# Mutating a minibinder against a cupin type-2 domain-containing protein

The target was a cupin type-2 domain-containing protein.

Target sequence: MTDHIPQYSWETIPERELRSGVVQKVFRGDDVLIGQTTLHPGMTTAPHSHPYEQIFMILKGRVTLHVGDQSFDCPAGTVVRIPPNVIHWADGPREEDGPALNMDVWTPLRPDYAEHTTYQTDRFSR

Starting binder sequence: RTIKEEIQEEYNLSDEDFREVLEIVQRLMEEEGGENPSYTQEKLRAIFRRAAREFLAEKRRRR

Here is the predicted structure of the unmutated complex.
């Protein structure tokens, strides 16, 4: 018999500001983490790499994504795989384009963001 | 224009040169930014320009 499966909504999942102009909500499974991020014009950026594979998506708006030495113009509908251990960052959307809505999937589960999923009480109740 | 295009034009760098510059950028960020640094576009450009200058100085030493 399957234990109770709670339903969540991106609308009500807690958000946090990662940095100026960047607001994120995260949701975890067992082996993956999903982030939904709003990117505002004028945001700061954080070039970095990590040992996790990342699937980068744009659901609304337009940004520029940099992965290694490549750059991508990323309108809504964009899907890009970011390999593990490759530097990447995004320029914020232009003022005229307004905020962008990004979705990311990381695997394996990234522990730094997973600590912001405690609202998913099924993970603490076992 | 992307930051890659800006830096390549300003310092007359090939794609191969820029790849080396990017490695230096990563090192500089690790040294100065601590964990999870955040940058304005102006600050990011300054880091790339510094990395380009270090690359060119190193390239001269290899000659």
């Amino acid at each position: 018999m399957t234990d109770h499966i709670p339903q969540y909504s991106w609308e009500t999942i807690p958000e946090r500001e990662l940095r100026s102009g960047v607001v994120q909500k995260v949701f975890r499974g067992d082996d993956v983490l999903i982030g939904q991020t709003t990117l505002h014009p004028g945001m700061t950026t954080a070039p970095h790499s990590h040992p996790y594979e990342q699937i980068f998506m744009i659901l609304k708006g337009r940004v520029t994504l940099h992965v290694g030495d490549q750059s991508f113009d990323c309108p809504a509908g964009t899907v890009v795989r970011i390999p593990p251990n490759v530097i990447h960052w995004a320029d914020g959307p232009r003022e005229e384009d307004g905020p962008a809505l990004n979705m990311d999937v990381w695997t394996p589960l990234r522990p730094d963001y997973a600590e912001h999923t405690t609202y998913q009480t099924d993970r603490f109740s076992r | 224009r992307t930051i890659k295009e800006e830096i390549q034009e300003e310092y007359n760098l090939s794609d191969e040169d820029f790849r080396e510059v990017l490695e230096i950028v990563q090192r500089l960020m690790e040294e100065e930014g601590g964990e999870n640094p955040s940058y304005t576009q102006e600050k990011l450009r300054a880091i790339f320009r510094r990395a380009a200058r270090e690359f060119l100085a190193e390239k001269r030493r290899r000659r």

The structures and binding effects described here, however plausible, were computed rather than measured.

## L44Y

The first mutant placed tyrosine at L44, in helix 3 of the binder, where leucine rested against target W89. Compared with the starting design, the binder carrying L44Y showed a large loss of predicted affinity and was discarded. It could not be placed reliably on the target, perhaps because the larger ring did not fit.

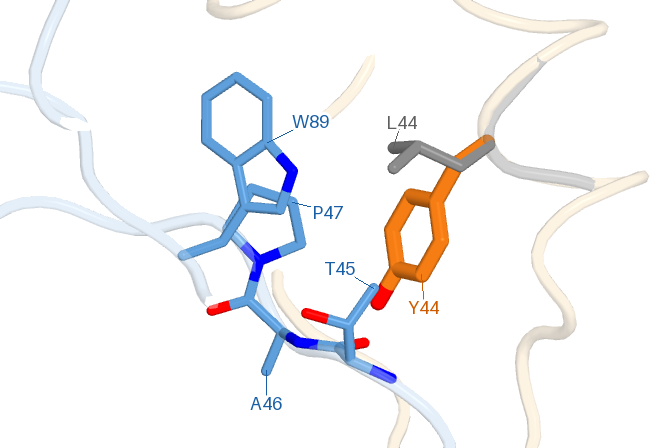
L44Y overlaid on the earlier design's pose, with the old side chain gray, the new one orange and target T45, A46, P47 and W89 blue. The close-ups each come from a single predicted structure, whose polar contacts are dashed; some don't hold up in repeat predictions, and the text doesn't count them.

## F48Y

Binder F48, one turn along helix 3, also lay against target W89. Its mutation to tyrosine was predicted to be far worse than the starting design, and phenylalanine stayed. No dependable binding arrangement emerged. Since tyrosine adds only a hydroxyl, the site may have lacked room or a partner for that group.

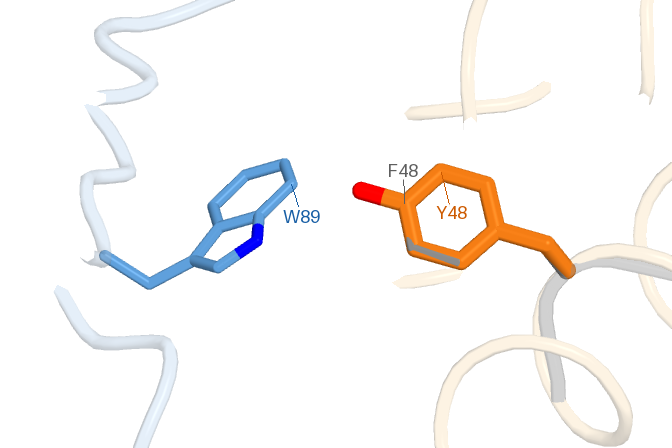
F48Y overlaid on the earlier design's pose, beside target W89.

## K4E

In helix 1, binder K4 formed a hydrogen bond to the backbone of target D69. For the K4E mutant, modelled binding was much weaker, and the mutation was dropped. Its position on the target was uncertain. Glutamate cannot replace lysine as a hydrogen bond donor, and its charge may also have repelled D69.

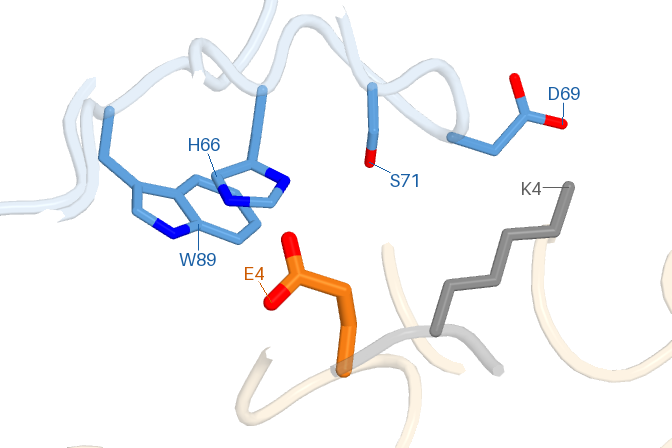
K4E with target H66, D69, S71 and W89.

## L22M

Binder L22, in helix 2, nestled against target G68, D69 and W89. Once methionine replaced it, the binder was expected to hold the target far more loosely, so leucine was retained. The complex was too uncertain to interpret, but a longer, more flexible side chain may have fitted this space poorly despite being hydrophobic.

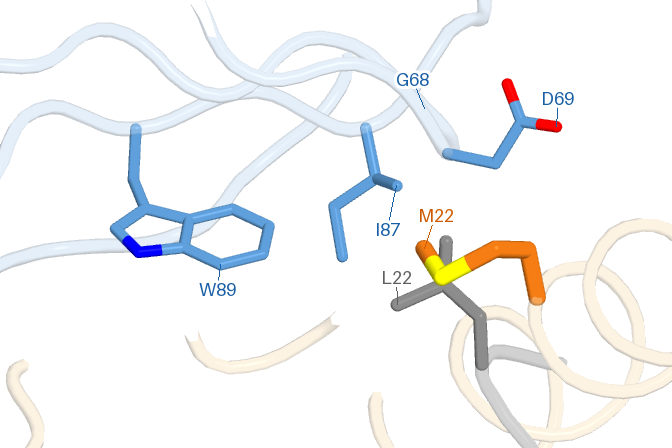
L22M with target G68, D69, I87 and W89.

## R19H

The binder's R19, also in helix 2, lay against target D69 and formed a salt bridge with it. Relative to the starting design, R19H lowered predicted affinity and was not kept. Histidine made no persistent contact with the target. Being shorter and mostly uncharged, it was probably less able to reach or attract the aspartate.

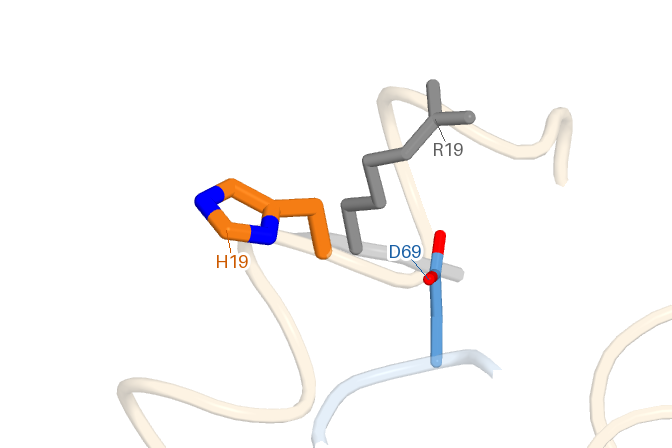
Binder mutation R19H beside target D69.

## S38T

S38, in the binder loop between helices 2 and 3, touched target R19 and formed a hydrogen bond to target T44. The computed comparison put S38T about level with the starting design, and serine stayed. Threonine preserved the contact with target R19 but lost the hydrogen bond, suggesting that this bond was dispensable here.

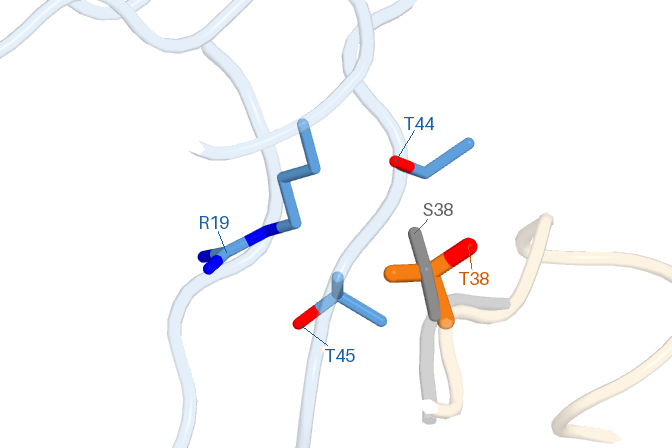
S38T with target R19, T44 and T45.

## R19K

This mutant put lysine in place of binder R19, the salt bridge partner of target D69. For R19K, the interface was predicted to bind about as well as before, and arginine remained. Lysine still lay against D69, although without the salt bridge. Taken with R19H, this suggested that a long, positive side chain reaching D69 mattered more than the bridge itself.

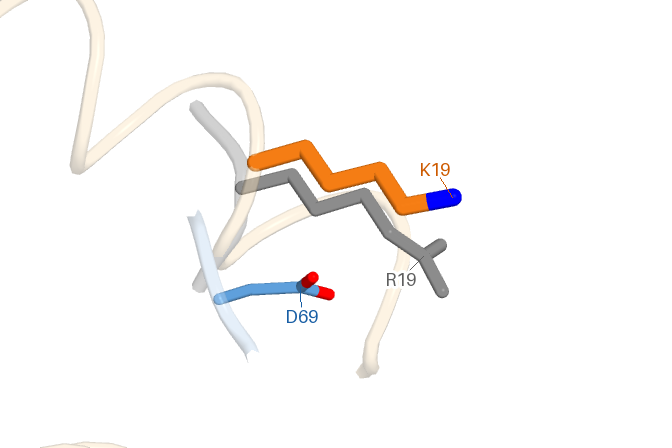
Binder mutation R19K beside target D69.

## F18M

Binder F18, in helix 2, also pressed against target D69. With methionine in its place, the binder was predicted to bind far more weakly, and the mutation was rejected. The mutant had no well-defined position on the target. The rigid ring may have supplied a shape, at the interface or between the binder's helices, that methionine could not reproduce.

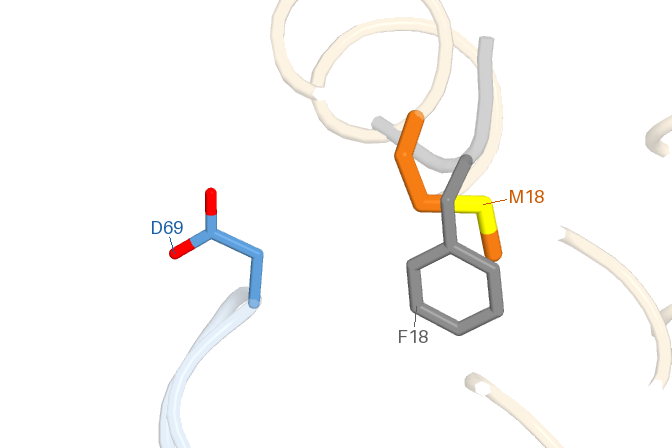
F18M beside target D69.

## K4L

Leucine was next tried at binder K4, which donated a hydrogen bond to the backbone of target D69. Against the starting design, K4L showed a large drop in computed affinity and was set aside. No reliable complex was obtained. Because neutral leucine also fared badly, charge repulsion could not explain both K4 mutants. Loss of the lysine's amino group was the likelier shared cause.

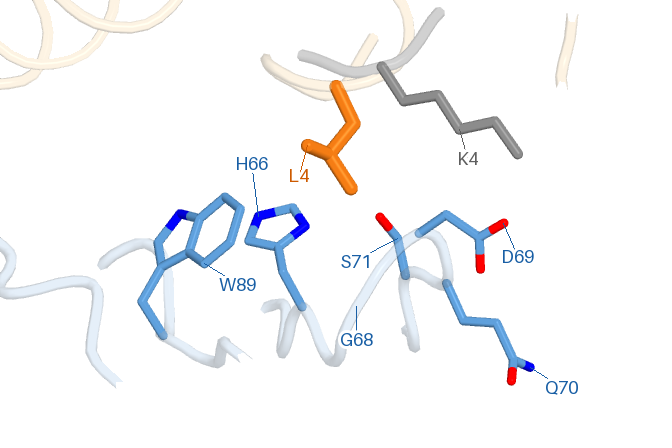
K4L with target H66, G68, D69, Q70, S71 and W89.

## M29S

Binder M29, in helix 2, leaned on target P47. Its mutation to serine was predicted to be far better than the starting design, and M29S was carried forward as the best design so far.

Serine formed a hydrogen bond to the backbone of P47, and binder P37 gained a contact with target A46. Loop backbones often offer unpaired polar groups. A small hydroxyl side chain probably satisfied one here while letting the binder's own loop settle against the target.

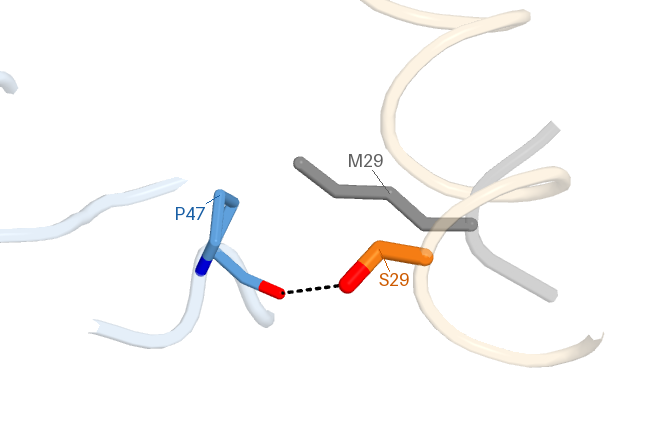
M29S beside target P47.

## S38N

With M29S in place, asparagine replaced binder S38, which touched target R19 and formed a hydrogen bond to target T44. For this mutant, modelled binding was worse than for the best design so far, so serine was kept. Asparagine retained the hydrogen bond and lay against T44, but no longer touched R19. Its shape may have suited the loop less well, although the contacts gave no firm explanation.

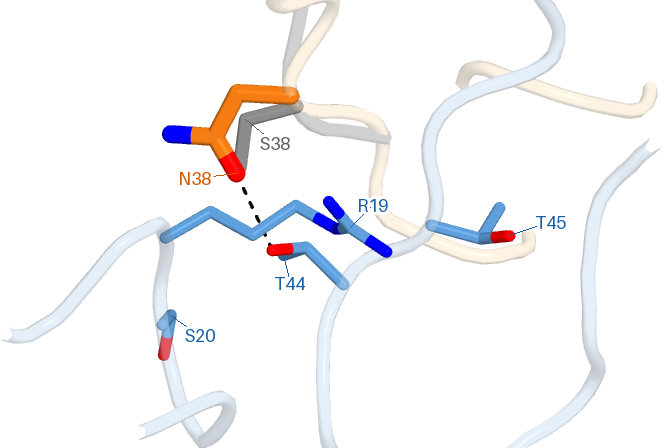
S38N with target R19, S20, T44 and T45.

## P37A

P37, in the same binder loop, rested on target A46. Once alanine was substituted, the binder was expected to bind more tightly, and P37A joined M29S in the best design so far.

Alanine only grazed target R19, T45 and A46, and binder S38 lost its contact with target R19. However, binder E35 now lay against target H48, formed a hydrogen bond with it and made a salt bridge to target R110. Proline restricts the backbone, so its removal plausibly freed the loop to bring E35 to these partners.

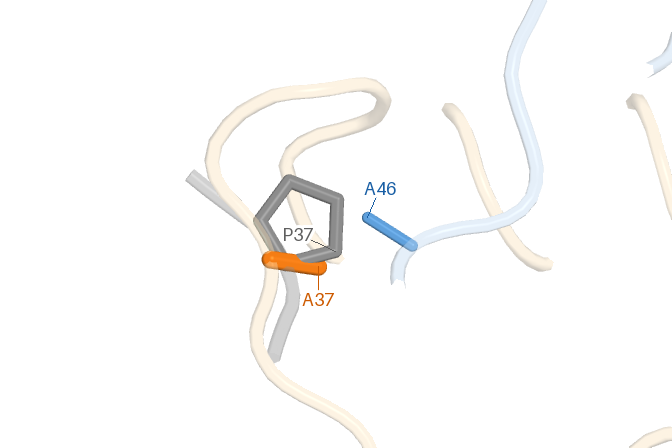
P37A beside target A46.

## L44Y with M29S and P37A

Tyrosine was tried again at binder L44, which now contacted target P47. In comparison with the best design so far, the mutant suffered a large loss of predicted affinity, and leucine stayed.

Tyrosine touched target T45, P47 and W89 and formed a hydrogen bond to W89, while binder Q41 lost its hydrogen bond to target D91. Added contacts thus did not ensure better predicted binding. The poor result in both backgrounds suggested that the ring was too bulky for this position.

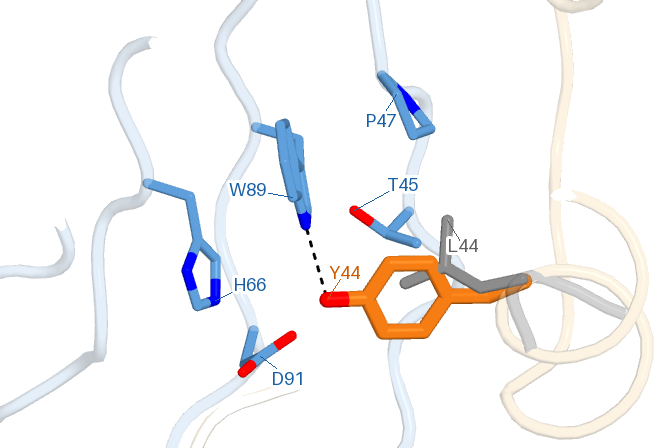
L44Y with target T45, P47, H66, W89 and D91.

## E35H

Binder loop residue E35 lay against target H48, formed hydrogen bonds to H48 and Y113, and made a salt bridge to R110. It also sat near the like charge of target D112. E35H was computed to bind worse than the best design so far and was not retained.

Histidine still touched H48 and gained a hydrogen bond to D112, but the original hydrogen bonds and salt bridge disappeared. That network was apparently worth more than relief from the nearby negative charge.

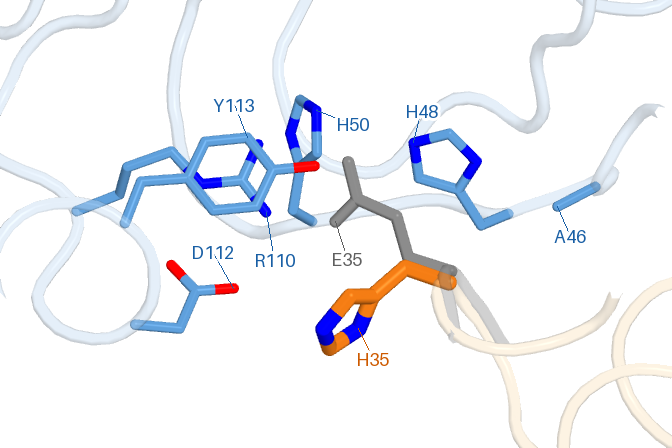
E35H with target A46, H48, H50, R110, D112 and Y113.

## N36E

Binder loop residue N36 had no lasting contact with the target. For the N36E mutant, predicted binding was essentially unchanged, and asparagine remained. Glutamate found no steady partner either, which probably explained why the added charge mattered so little.

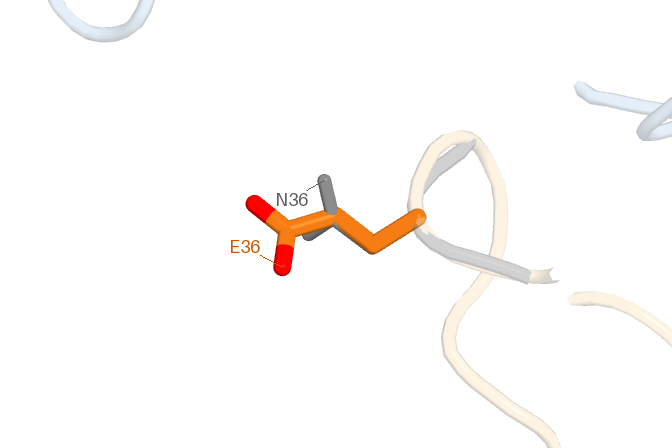
N36E, with no target residue near enough to be drawn.

## T40N

Binder T40, in the loop just before helix 3, only brushed target T44. With asparagine there, the binder was expected to bind much as before, and the mutation was not carried forward. The new side chain touched T44 just as lightly. Binder Q41 lost its hydrogen bond to target D91, suggesting that the same loss could not alone account for the L44Y result.

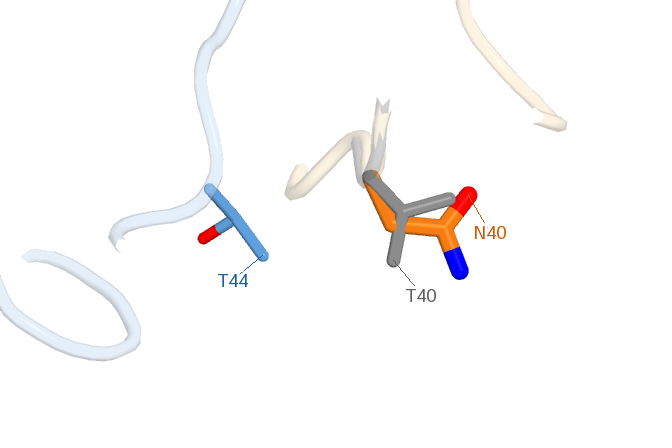
T40N beside target T44.

## The final design and the target's preferences

The best design overall carried M29S and P37A. It was predicted to bind far better than the starting design, with a confidently modelled interface.

Final binder sequence: RTIKEEIQEEYNLSDEDFREVLEIVQRLSEEEGGENASYTQEKLRAIFRRAAREFLAEKRRRR

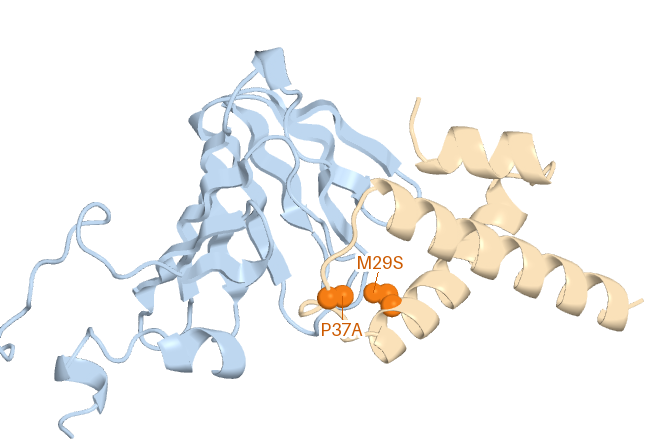
The final complex, with the target pale blue, the binder pale orange and the side chains changed by M29S and P37A as orange spheres.

Around target D69 and W89, the predictions favored keeping the binder's original side chains: lysine as a hydrogen bond donor at 4, phenylalanine at 18 and 48, leucine at 22, and a long, positive residue at 19. They strongly disfavored glutamate or leucine at 4, methionine at 18 or 22, and tyrosine at 48. Histidine at 19 carried a smaller penalty.

Along the target loop from T44 to S49, the predictions favored a small hydrogen-bonding serine at binder position 29, alanine over proline at 37, and leucine over the bulkier tyrosine at 44. They preferred glutamate to histidine at 35, facing target H48, R110 and Y113. Position 38 tolerated serine or threonine but was less suited to asparagine, while the mutations at 36 and 40 made little difference.

The remaining modelled contacts were not tested by mutation. Binder V25 and Q26 lay against target I87, and hydrogen bonds joined binder Q26 to target S49, binder Q41 to target D91, and the backbone of binder Y39 to that of target T45. Overall, the predictions favored closely fitting hydrophobic side chains at W89, positive charge near D69 and well-placed polar partners for the target's loops.